# Mutating a minibinder against a GntR-family regulator

The target was a bacterial transcriptional regulator of the GntR family.

Target sequence: MRKKAGKQDEPVAQAGDDPTQPADATSSDQEIYERIVTAIMEHRLPPGTKLGEDKLAKIFGASRARVRQVLARLALERIVVLHPNRGAFIAEPTVEEAREVFEVRQPLEALVVRRVIDKADPRIIARLREHVQAEEDARAARDRRAIIRLSGEYHVLLAELSGSTLAARLMHELASLTCLIIFLYDAPSVPACRDQEHAEITQALADGNEAEAIRLMAEHLEHVEACLDLKRARPEELDLEAALAG

Starting binder sequence: MSLEEKLERLMEVFEERYAEDNSTARELLERYQYYFREAKEKGDEEMLEELFERFKDAFEFFAEAYGDEPLEEL

Folding the sequences together gives this model.
Amino acid sequence: MRKKAGKQDEPVAQAGDDPTQPADATSSDQEIYERIVTAIMEHRLPPGTKLGEDKLAKIFGASRARVRQVLARLALERIVVLHPNRGAFIAEPTVEEAREVFEVRQPLEALVVRRVIDKADPRIIARLREHVQAEEDARAARDRRAIIRLSGEYHVLLAELSGSTLAARLMHELASLTCLIIFLYDAPSVPACRDQEHAEITQALADGNEAEAIRLMAEHLEHVEACLDLKRARPEELDLEAALAG
Amino acid sequence: MSLEEKLERLMEVFEERYAEDNSTARELLERYQYYFREAKEKGDEEMLEELFERFKDAFEFFAEAYGDEPLEEL
């Protein structure tokens, strides 16, 4: 069982040397990063959207240099693409990249499930059930943005609770990419995935049933992928001669 | 307005606002134009309702991202 070593607050952090009032207008690198990722996971920043440095600096009350650092971090995670002289853009994963994300997620999620089972910590299960309840509440409220975000965050939380810092970082990147992939490739002719899948996985974890938890997770990922139109690979500039022959 | 007319209007506004400057918007529009033609030819009202709801969601995401007003009831 992974115990977050993170401390909430220290009394020293609360102590104010009251220098100025405008200090609350400045966002830290981590705060800017988190707000951008949350917007991506909620589909508030669609794929291909330009992220203007000046506009972001104004929104966050931060220097352009700080915004550039955050954008560079997002680019290393493949969530943003930096184009010389054109700026930063939300990533647009290709069909091939989308397939790779699901291929990598399969073994990563299985590893994370095994680690959580091995911890056998009822506090992990309580945290996961709390998250599943938030998912159910968002569905009852018909809060589509929260539904999308919380669905991806289930997997990130699971990886964090597994105690693997590397798995948690990888899962965060893959879940963010999956949100973009769903935006790009969601297929209207395929019914939405079942609402209960995270609850079922969480119950299998609670039962200590490793084989069932792994099976349910694999099926969940297959259902998410099956909801996507990934069979229509678009060849770049394909067949200009055929298009012009008519 | 019929469902078909509502969807056509939504796609027209989406094209005007987003499809010139955003390749994802252009691709999304082209896919929905194809799905719309198929559903219309088949008289598949259930698919038309699904297309309208999904495209309206996509429109609202772009409108929020670009700071535009959401499209009011059509």

Every structure and every effect on binding described here was computed, not measured in an experiment.

## Round 1: Phe61Tyr

Phe61, on the binder's third helix, rested against the target's His43, Arg145 and Phe183. When it was changed to tyrosine, predicted binding stayed about level, and the starting design remained the incumbent.

Tyr61 kept the same partners, suggesting that the site had room for a hydroxyl on the ring. Elsewhere, the binder's Arg31 lost its hydrogen bond to the backbone of target Leu184.

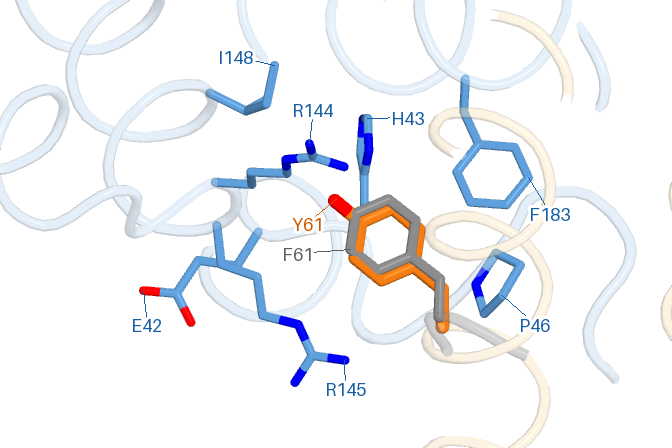
Phe61Tyr, with the old side chain in gray, the new one in orange, and target residues including His43, Arg145 and Phe183 in blue. Throughout, dashed lines are the polar contacts of just the one model drawn; the text goes by what most predictions agree on, which may be fewer bonds.

## Round 2: Ala65Ile

One turn farther along helix 3, the binder's Ala65 touched target Pro46. Isoleucine here probably left the binder holding the target less tightly, according to the prediction, and was not kept.

The variant could not be placed reliably on the target, so its contacts were unknown. A larger side chain may have crowded Pro46, and isoleucine's beta branch also suits a helix less well than alanine's methyl group.

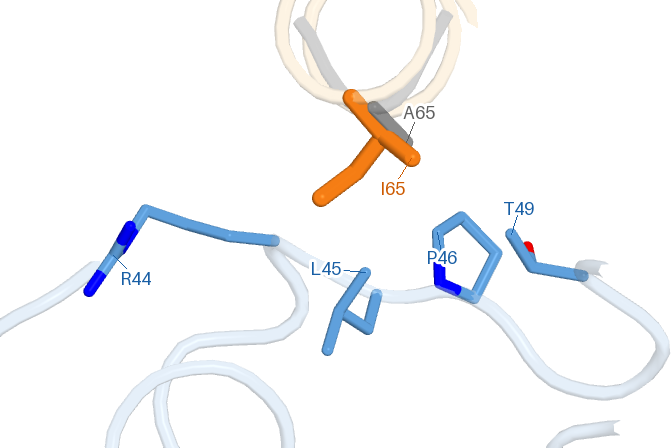
Ala65Ile, overlaid on the earlier design's pose, with target Arg44, Leu45, Pro46 and Thr49.

## Round 3: Glu50Phe

Glu50, on the binder's helix 3, lay against Pro188 in a target loop. Glu50Phe was flagged as probably looser than the incumbent in the prediction, and was dropped.

No trustworthy model of the complex emerged. Aromatic rings often stack well on proline, but this position may have lacked the room or the angle for that.

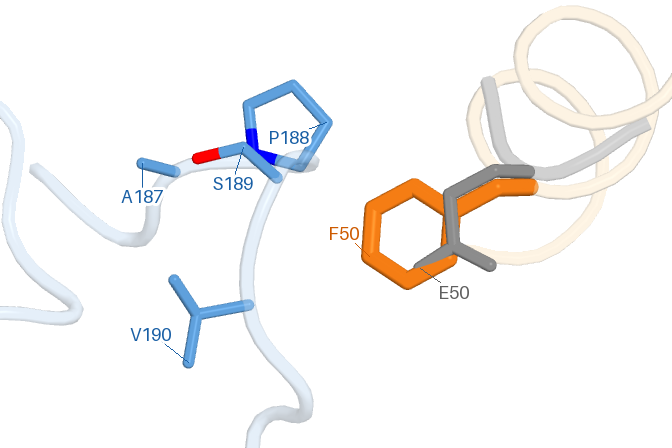
Glu50Phe beside target Ala187, Pro188, Ser189 and Val190.

## Round 4: Leu28Val

The binder's Leu28, on helix 2, only grazed target Phe183 and Leu184. With valine in its place, predicted affinity was compromised, so leucine stayed.

The bound arrangement was uncertain. Valine is shorter and less favorable in a helix, so it may have unsettled the local packing, either against the target or within the binder.

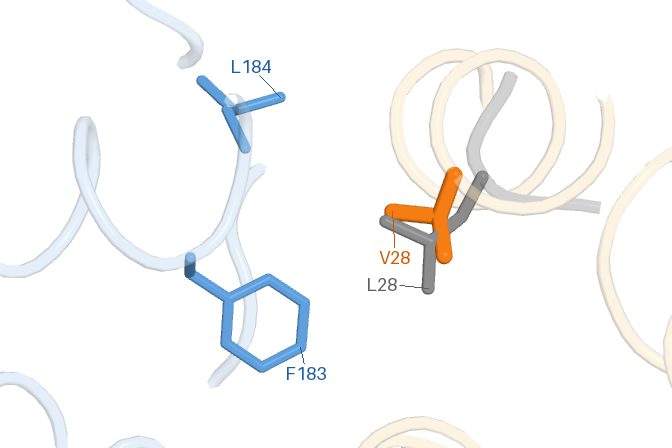
Leu28Val with target Phe183 and Leu184.

## Round 5: Ala65Leu

The binder's Ala65, the neighbor of target Pro46, was next changed to leucine. This lowered predicted affinity, and the incumbent stood.

Again there was no dependable placement to inspect. Leucine is comfortable in helices, so poor helix formation could not readily explain both substitutions at this position. The simpler inference was that the space beside Pro46 suited a small side chain.

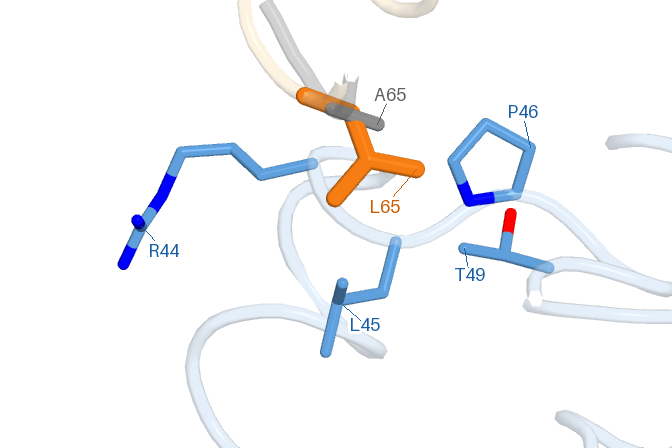
Ala65Leu, overlaid on the earlier design's pose, with target Arg44, Leu45, Pro46 and Thr49.

## Round 6: Leu28Phe

This mutation put an aromatic ring where the binder's Leu28 had brushed target Phe183 and Leu184. Judged against the incumbent, the computed effect was a reduction in binding, and the change was discarded.

The modelling did not settle on a convincing complex. Since both a smaller and a larger hydrophobic residue had fared worse, leucine's particular shape seemed to matter more than its faint target contacts implied.

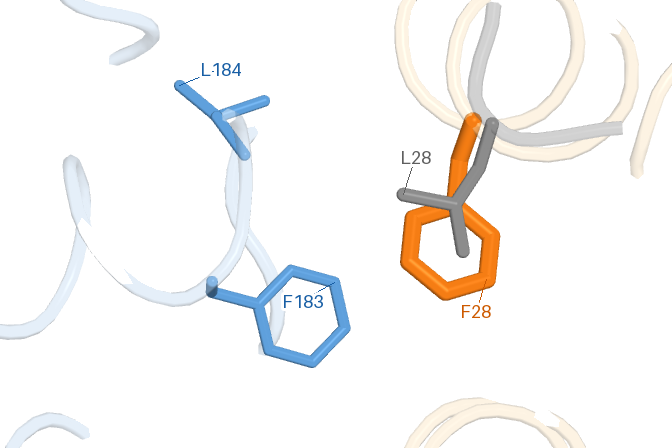
Leu28Phe with target Phe183 and Leu184.

## Round 7: Arg54Glu

Arg54, on the binder's helix 3, formed a salt bridge with target Asp186, hydrogen-bonded to the backbone of Ala187 and leaned on Pro188. When it became glutamate, predicted binding went down, so arginine was retained.

The variant's contacts could not be assigned, but chemistry offered a likely reason. Glutamate would bring a negative charge toward Asp186, and it lacks arginine's reach and hydrogen-bond donors.

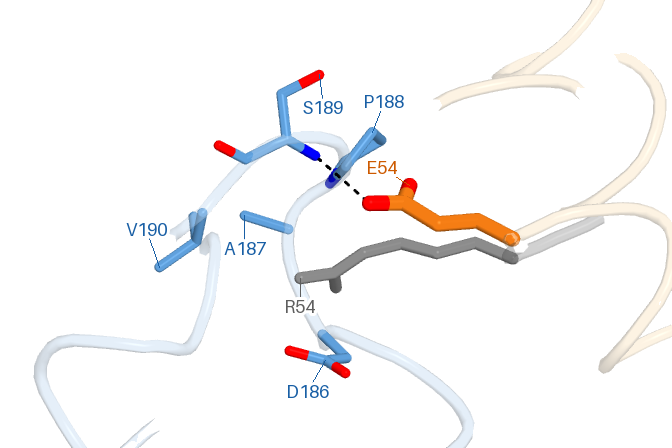
Arg54Glu beside the target segment from Asp186 to Val190.

## Round 8: Glu27Phe

The binder's Glu27, on helix 2, had no consistent partner on the target. By the prediction, phenylalanine here probably left the binder gripping more tightly, and this variant became the incumbent.

Phe27 settled against target Leu184, Tyr185 and Arg234. Nearby, binder Thr24 gained contact with target Phe183, and binder Leu28 now pressed on Phe183 and Leu184, although binder Arg31 lost its hydrogen bond to the Leu184 backbone. The ring plausibly covered a largely hydrophobic patch that glutamate had left unused, helping to seat helix 2.

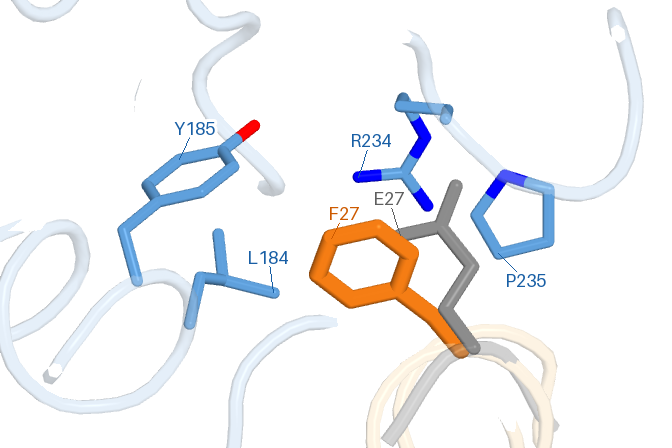
Glu27Phe with target Leu184, Tyr185, Arg234 and Pro235.

## Round 9: Phe61Tyr

In the design carrying Phe27, the binder's Phe61 touched target His43, Arg145, Ile148 and Phe183. Phe61Tyr was flagged as probably tighter than the incumbent in the prediction, and was carried forward.

Tyr61 retained His43, Arg145 and Phe183, lost Ile148 and showed no new hydrogen bond, so the contacts did not explain the gain. The same mutation had been neutral in round 1. Its value may therefore have depended on how the binder sat once Phe27 was present.

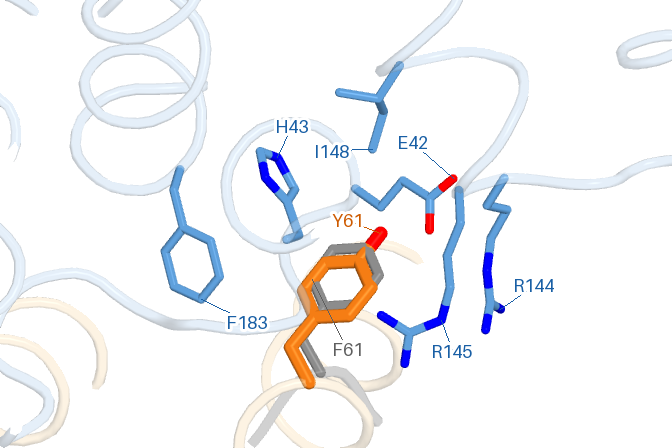
Phe61Tyr among target residues including His43, Arg145, Ile148 and Phe183.

## Round 10: Ala58Lys

Ala58, on the binder's helix 3, made no lasting contact with the target. With lysine there, predicted affinity improved, and the mutation joined the incumbent.

Lys58 lay along target Phe183, hydrogen-bonded to its backbone and formed a salt bridge with Asp186. Both parts of lysine seemed useful: the hydrocarbon stem could cover nonpolar surface, while the charged tip reached polar partners beyond alanine's range.

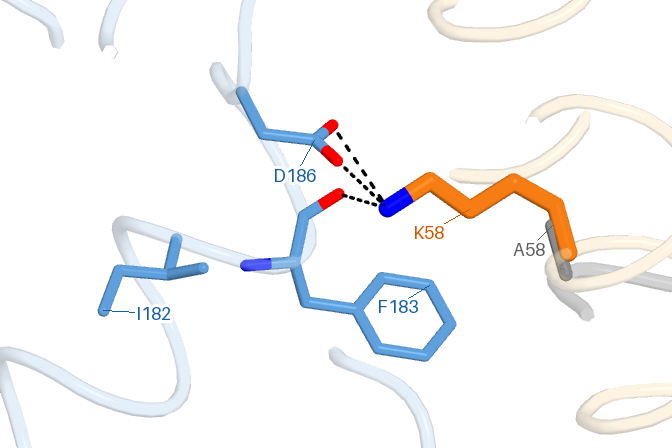
Ala58Lys with target Ile182, Phe183 and Asp186.

## Round 11: Thr24Ala

Thr24, near the start of the binder's helix 2, touched target Pro47 and Leu184. It also hydrogen-bonded to the Pro47 backbone and, through both its side chain and its backbone, to target Glu92. When it was trimmed to alanine, predicted binding went up, giving a new incumbent.

Ala24 nestled against Pro47 and Glu92 without those hydrogen bonds. The binder's Asn22 gained a hydrogen bond to the Pro47 backbone and contact with target Gly48, while binder Arg31 lost its packing against target Asp229. The smaller residue perhaps let the neighboring binder loop fit more closely. Interface hydrogen bonds replace bonds to water, so threonine's may have been worth less than they appeared.

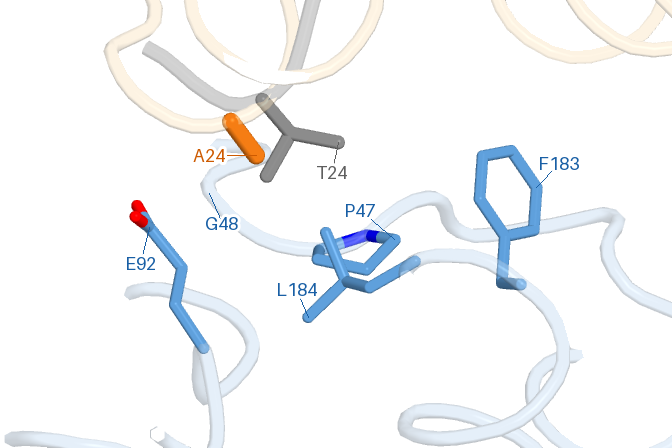
Thr24Ala with target Pro47, Gly48, Glu92, Phe183 and Leu184.

## Round 12: Glu64Gln

The binder's Glu64, on helix 3, formed a salt bridge with target Arg145. Swapping it for glutamine kept predicted affinity essentially unchanged, and the incumbent stayed.

Gln64 hydrogen-bonded to the same arginine. A neutral polar partner apparently served about as well as a charged one.

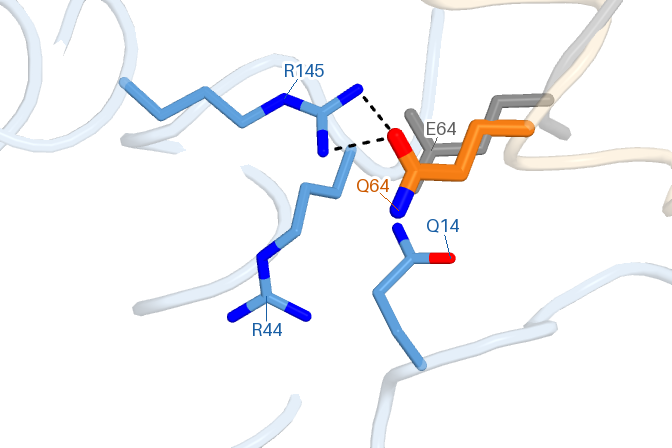
Glu64Gln with target Gln14, Arg44 and Arg145.

## Round 13: Glu50Gln

This mutation removed the charge from the binder's Glu50, which rested on target Pro188. Relative to the incumbent, its computed effect on binding was neutral, and it was not adopted.

Gln50 only skimmed target Pro188, Ser189 and Val190. Taken with round 3, this suggested that the charge was dispensable, and that phenylalanine's bulk or hydrophobicity had been the difficulty.

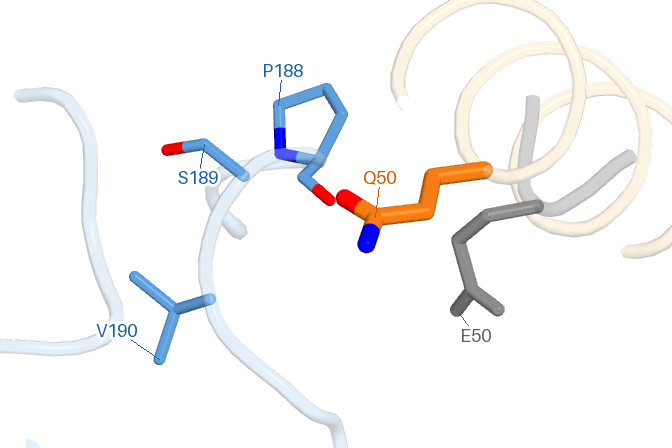
Glu50Gln beside target Pro188, Ser189 and Val190.

## Round 14: Glu49Arg

Glu49, on the binder's helix 3, had no regular contact with the target. Arginine here was predicted to leave binding about as tight as before, so glutamate remained.

Arg49 found no stable partner either, although binder Arg31 regained its packing against target Asp229. This charge reversal was probably tolerated because, unlike that at position 54, it broke no salt bridge to the target.

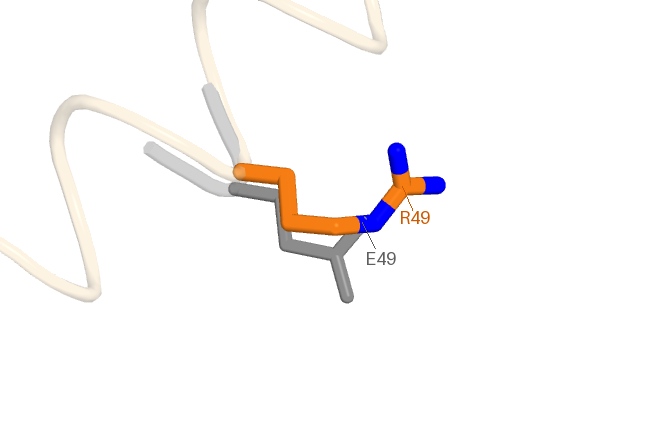
Glu49Arg, with no target residue near enough to be drawn.

## Round 15: Arg31Lys

In the incumbent, Arg31 on the binder's helix 2 formed a salt bridge with target Asp229 and hydrogen-bonded to its backbone. Arg31Lys was flagged as probably indistinguishable in predicted binding, and was left out.

Lys31 instead formed a salt bridge with target Asp186 and hydrogen-bonded to the backbones of Leu184 and Asp186. Binder Tyr32 also gained a hydrogen bond to Asp186. One polar network seemed to have been exchanged for another of similar worth.

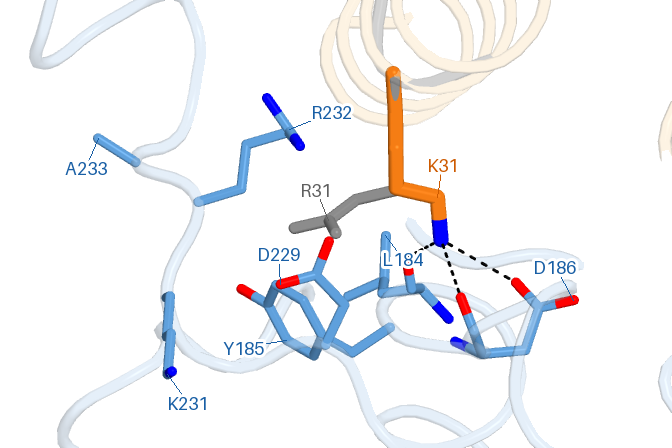
Arg31Lys with target residues including Leu184, Asp186 and Asp229.

## Round 16: Phe62Tyr

The binder's Phe62, on helix 3, sat against target Pro46 and Phe183. With tyrosine there, predicted affinity was effectively unaltered, and the incumbent held.

Tyr62 preserved that packing and added a hydrogen bond to the backbone of target Pro47. The bond may only have repaid the cost of taking the hydroxyl out of water.

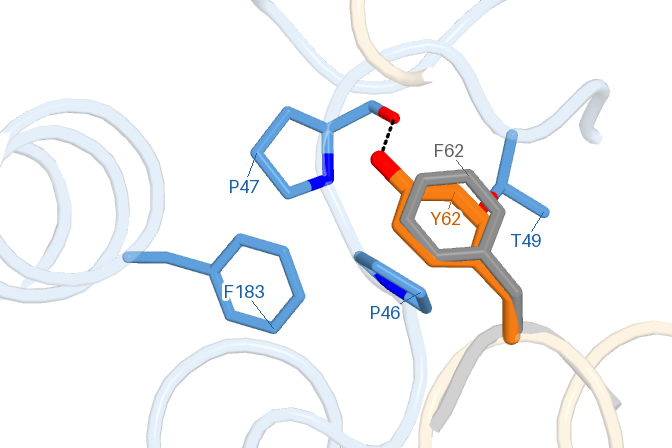
Phe62Tyr with target Pro46, Pro47, Thr49 and Phe183.

## Round 17: Glu16Ile

Glu16, on the binder's helix 1, did not consistently touch the target. Replacing it with isoleucine kept modelled affinity about the same, and the mutation was set aside.

Ile16 was likewise unengaged. The added hydrophobic surface presumably had nothing on the target to settle against.

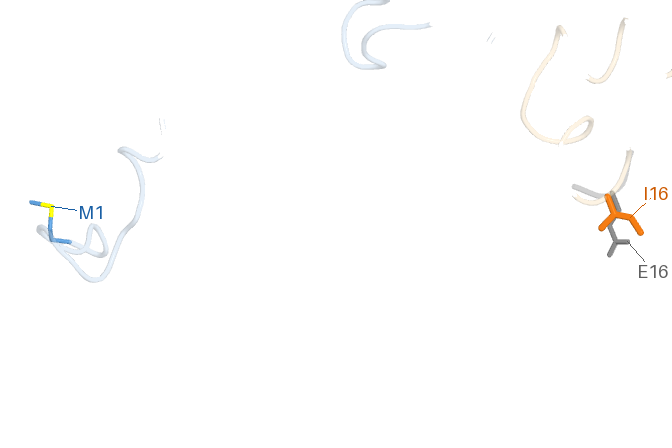
Glu16Ile with target Met1.

## Round 18: Asp68Glu

Asp68, in the loop after the binder's helix 3, had no persistent target partner. Judged against the incumbent, lengthening it to glutamate had a neutral effect on predicted binding, and aspartate stayed.

Glu68 also lacked a partner, which probably explained the result. Binder Phe27 picked up contact with target Pro235, without evident benefit.

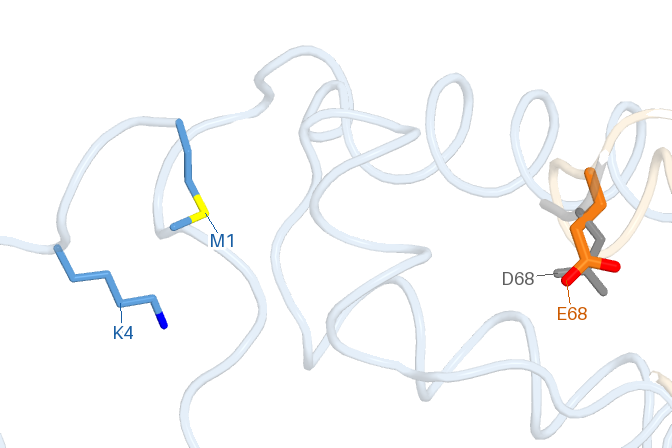
Asp68Glu with target Met1 and Lys4.

## The final design: Thr24Ala + Glu27Phe + Ala58Lys + Phe61Tyr

The best design overall was the incumbent established in round 11. Its predicted binding was far better than that of the starting design, and its interface was modelled with confidence.

Final binder sequence: MSLEEKLERLMEVFEERYAEDNSAARFLLERYQYYFREAKEKGDEEMLEELFERFKDKFEYFAEAYGDEPLEEL

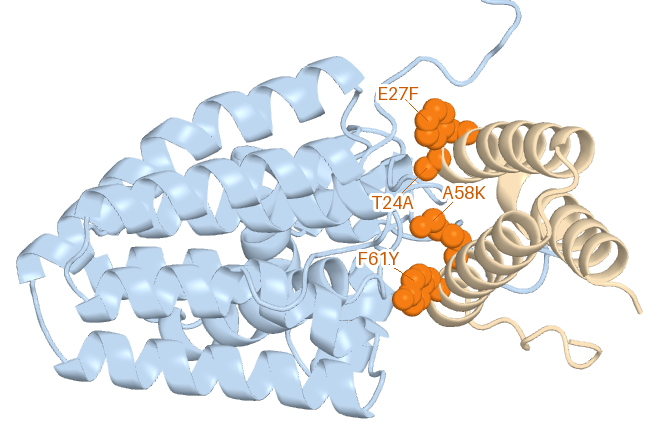
The whole final complex, with the target in pale blue, the binder in pale orange and the side chains that differ from the start as orange spheres.

## What this target wants from a binder

The predictions favored hydrophobic cover for target Phe183, Leu184 and Tyr185, supplied from the binder's helix 2 by phenylalanine at 27 and leucine at 28. On helix 3, aromatic rings at 61 and 62 also met Phe183 and extended the interface to target His43, Arg145 and Pro46. Tyrosine was preferred at 61 once Phe27 was present, while either phenylalanine or tyrosine served at 62.

Near target Asp186, the predictions favored long, positive side chains, namely binder Arg54 and Lys58. Binder position 31 accepted arginine or lysine, each finding an acidic partner. The binder's Tyr32, Tyr35, Met47 and Leu51 gathered around target Pro188, its Asp57 paired with target Arg144, and its Asn22 and Ser23 supplied hydrogen bonds, although none of these was tested by mutation.

Beside target Pro46 and Pro47, the predictions favored small residues, with alanine at binder positions 65 and 24. They argued against bulky aliphatic residues at 65, valine or phenylalanine at 28, phenylalanine at 50 and a negative charge at 54. The mutations at 16, 49 and 68 offered no predicted gain. Unengaged positions paid off only where the new side chain could reach a chemically matching part of the target, as at 27 and 58.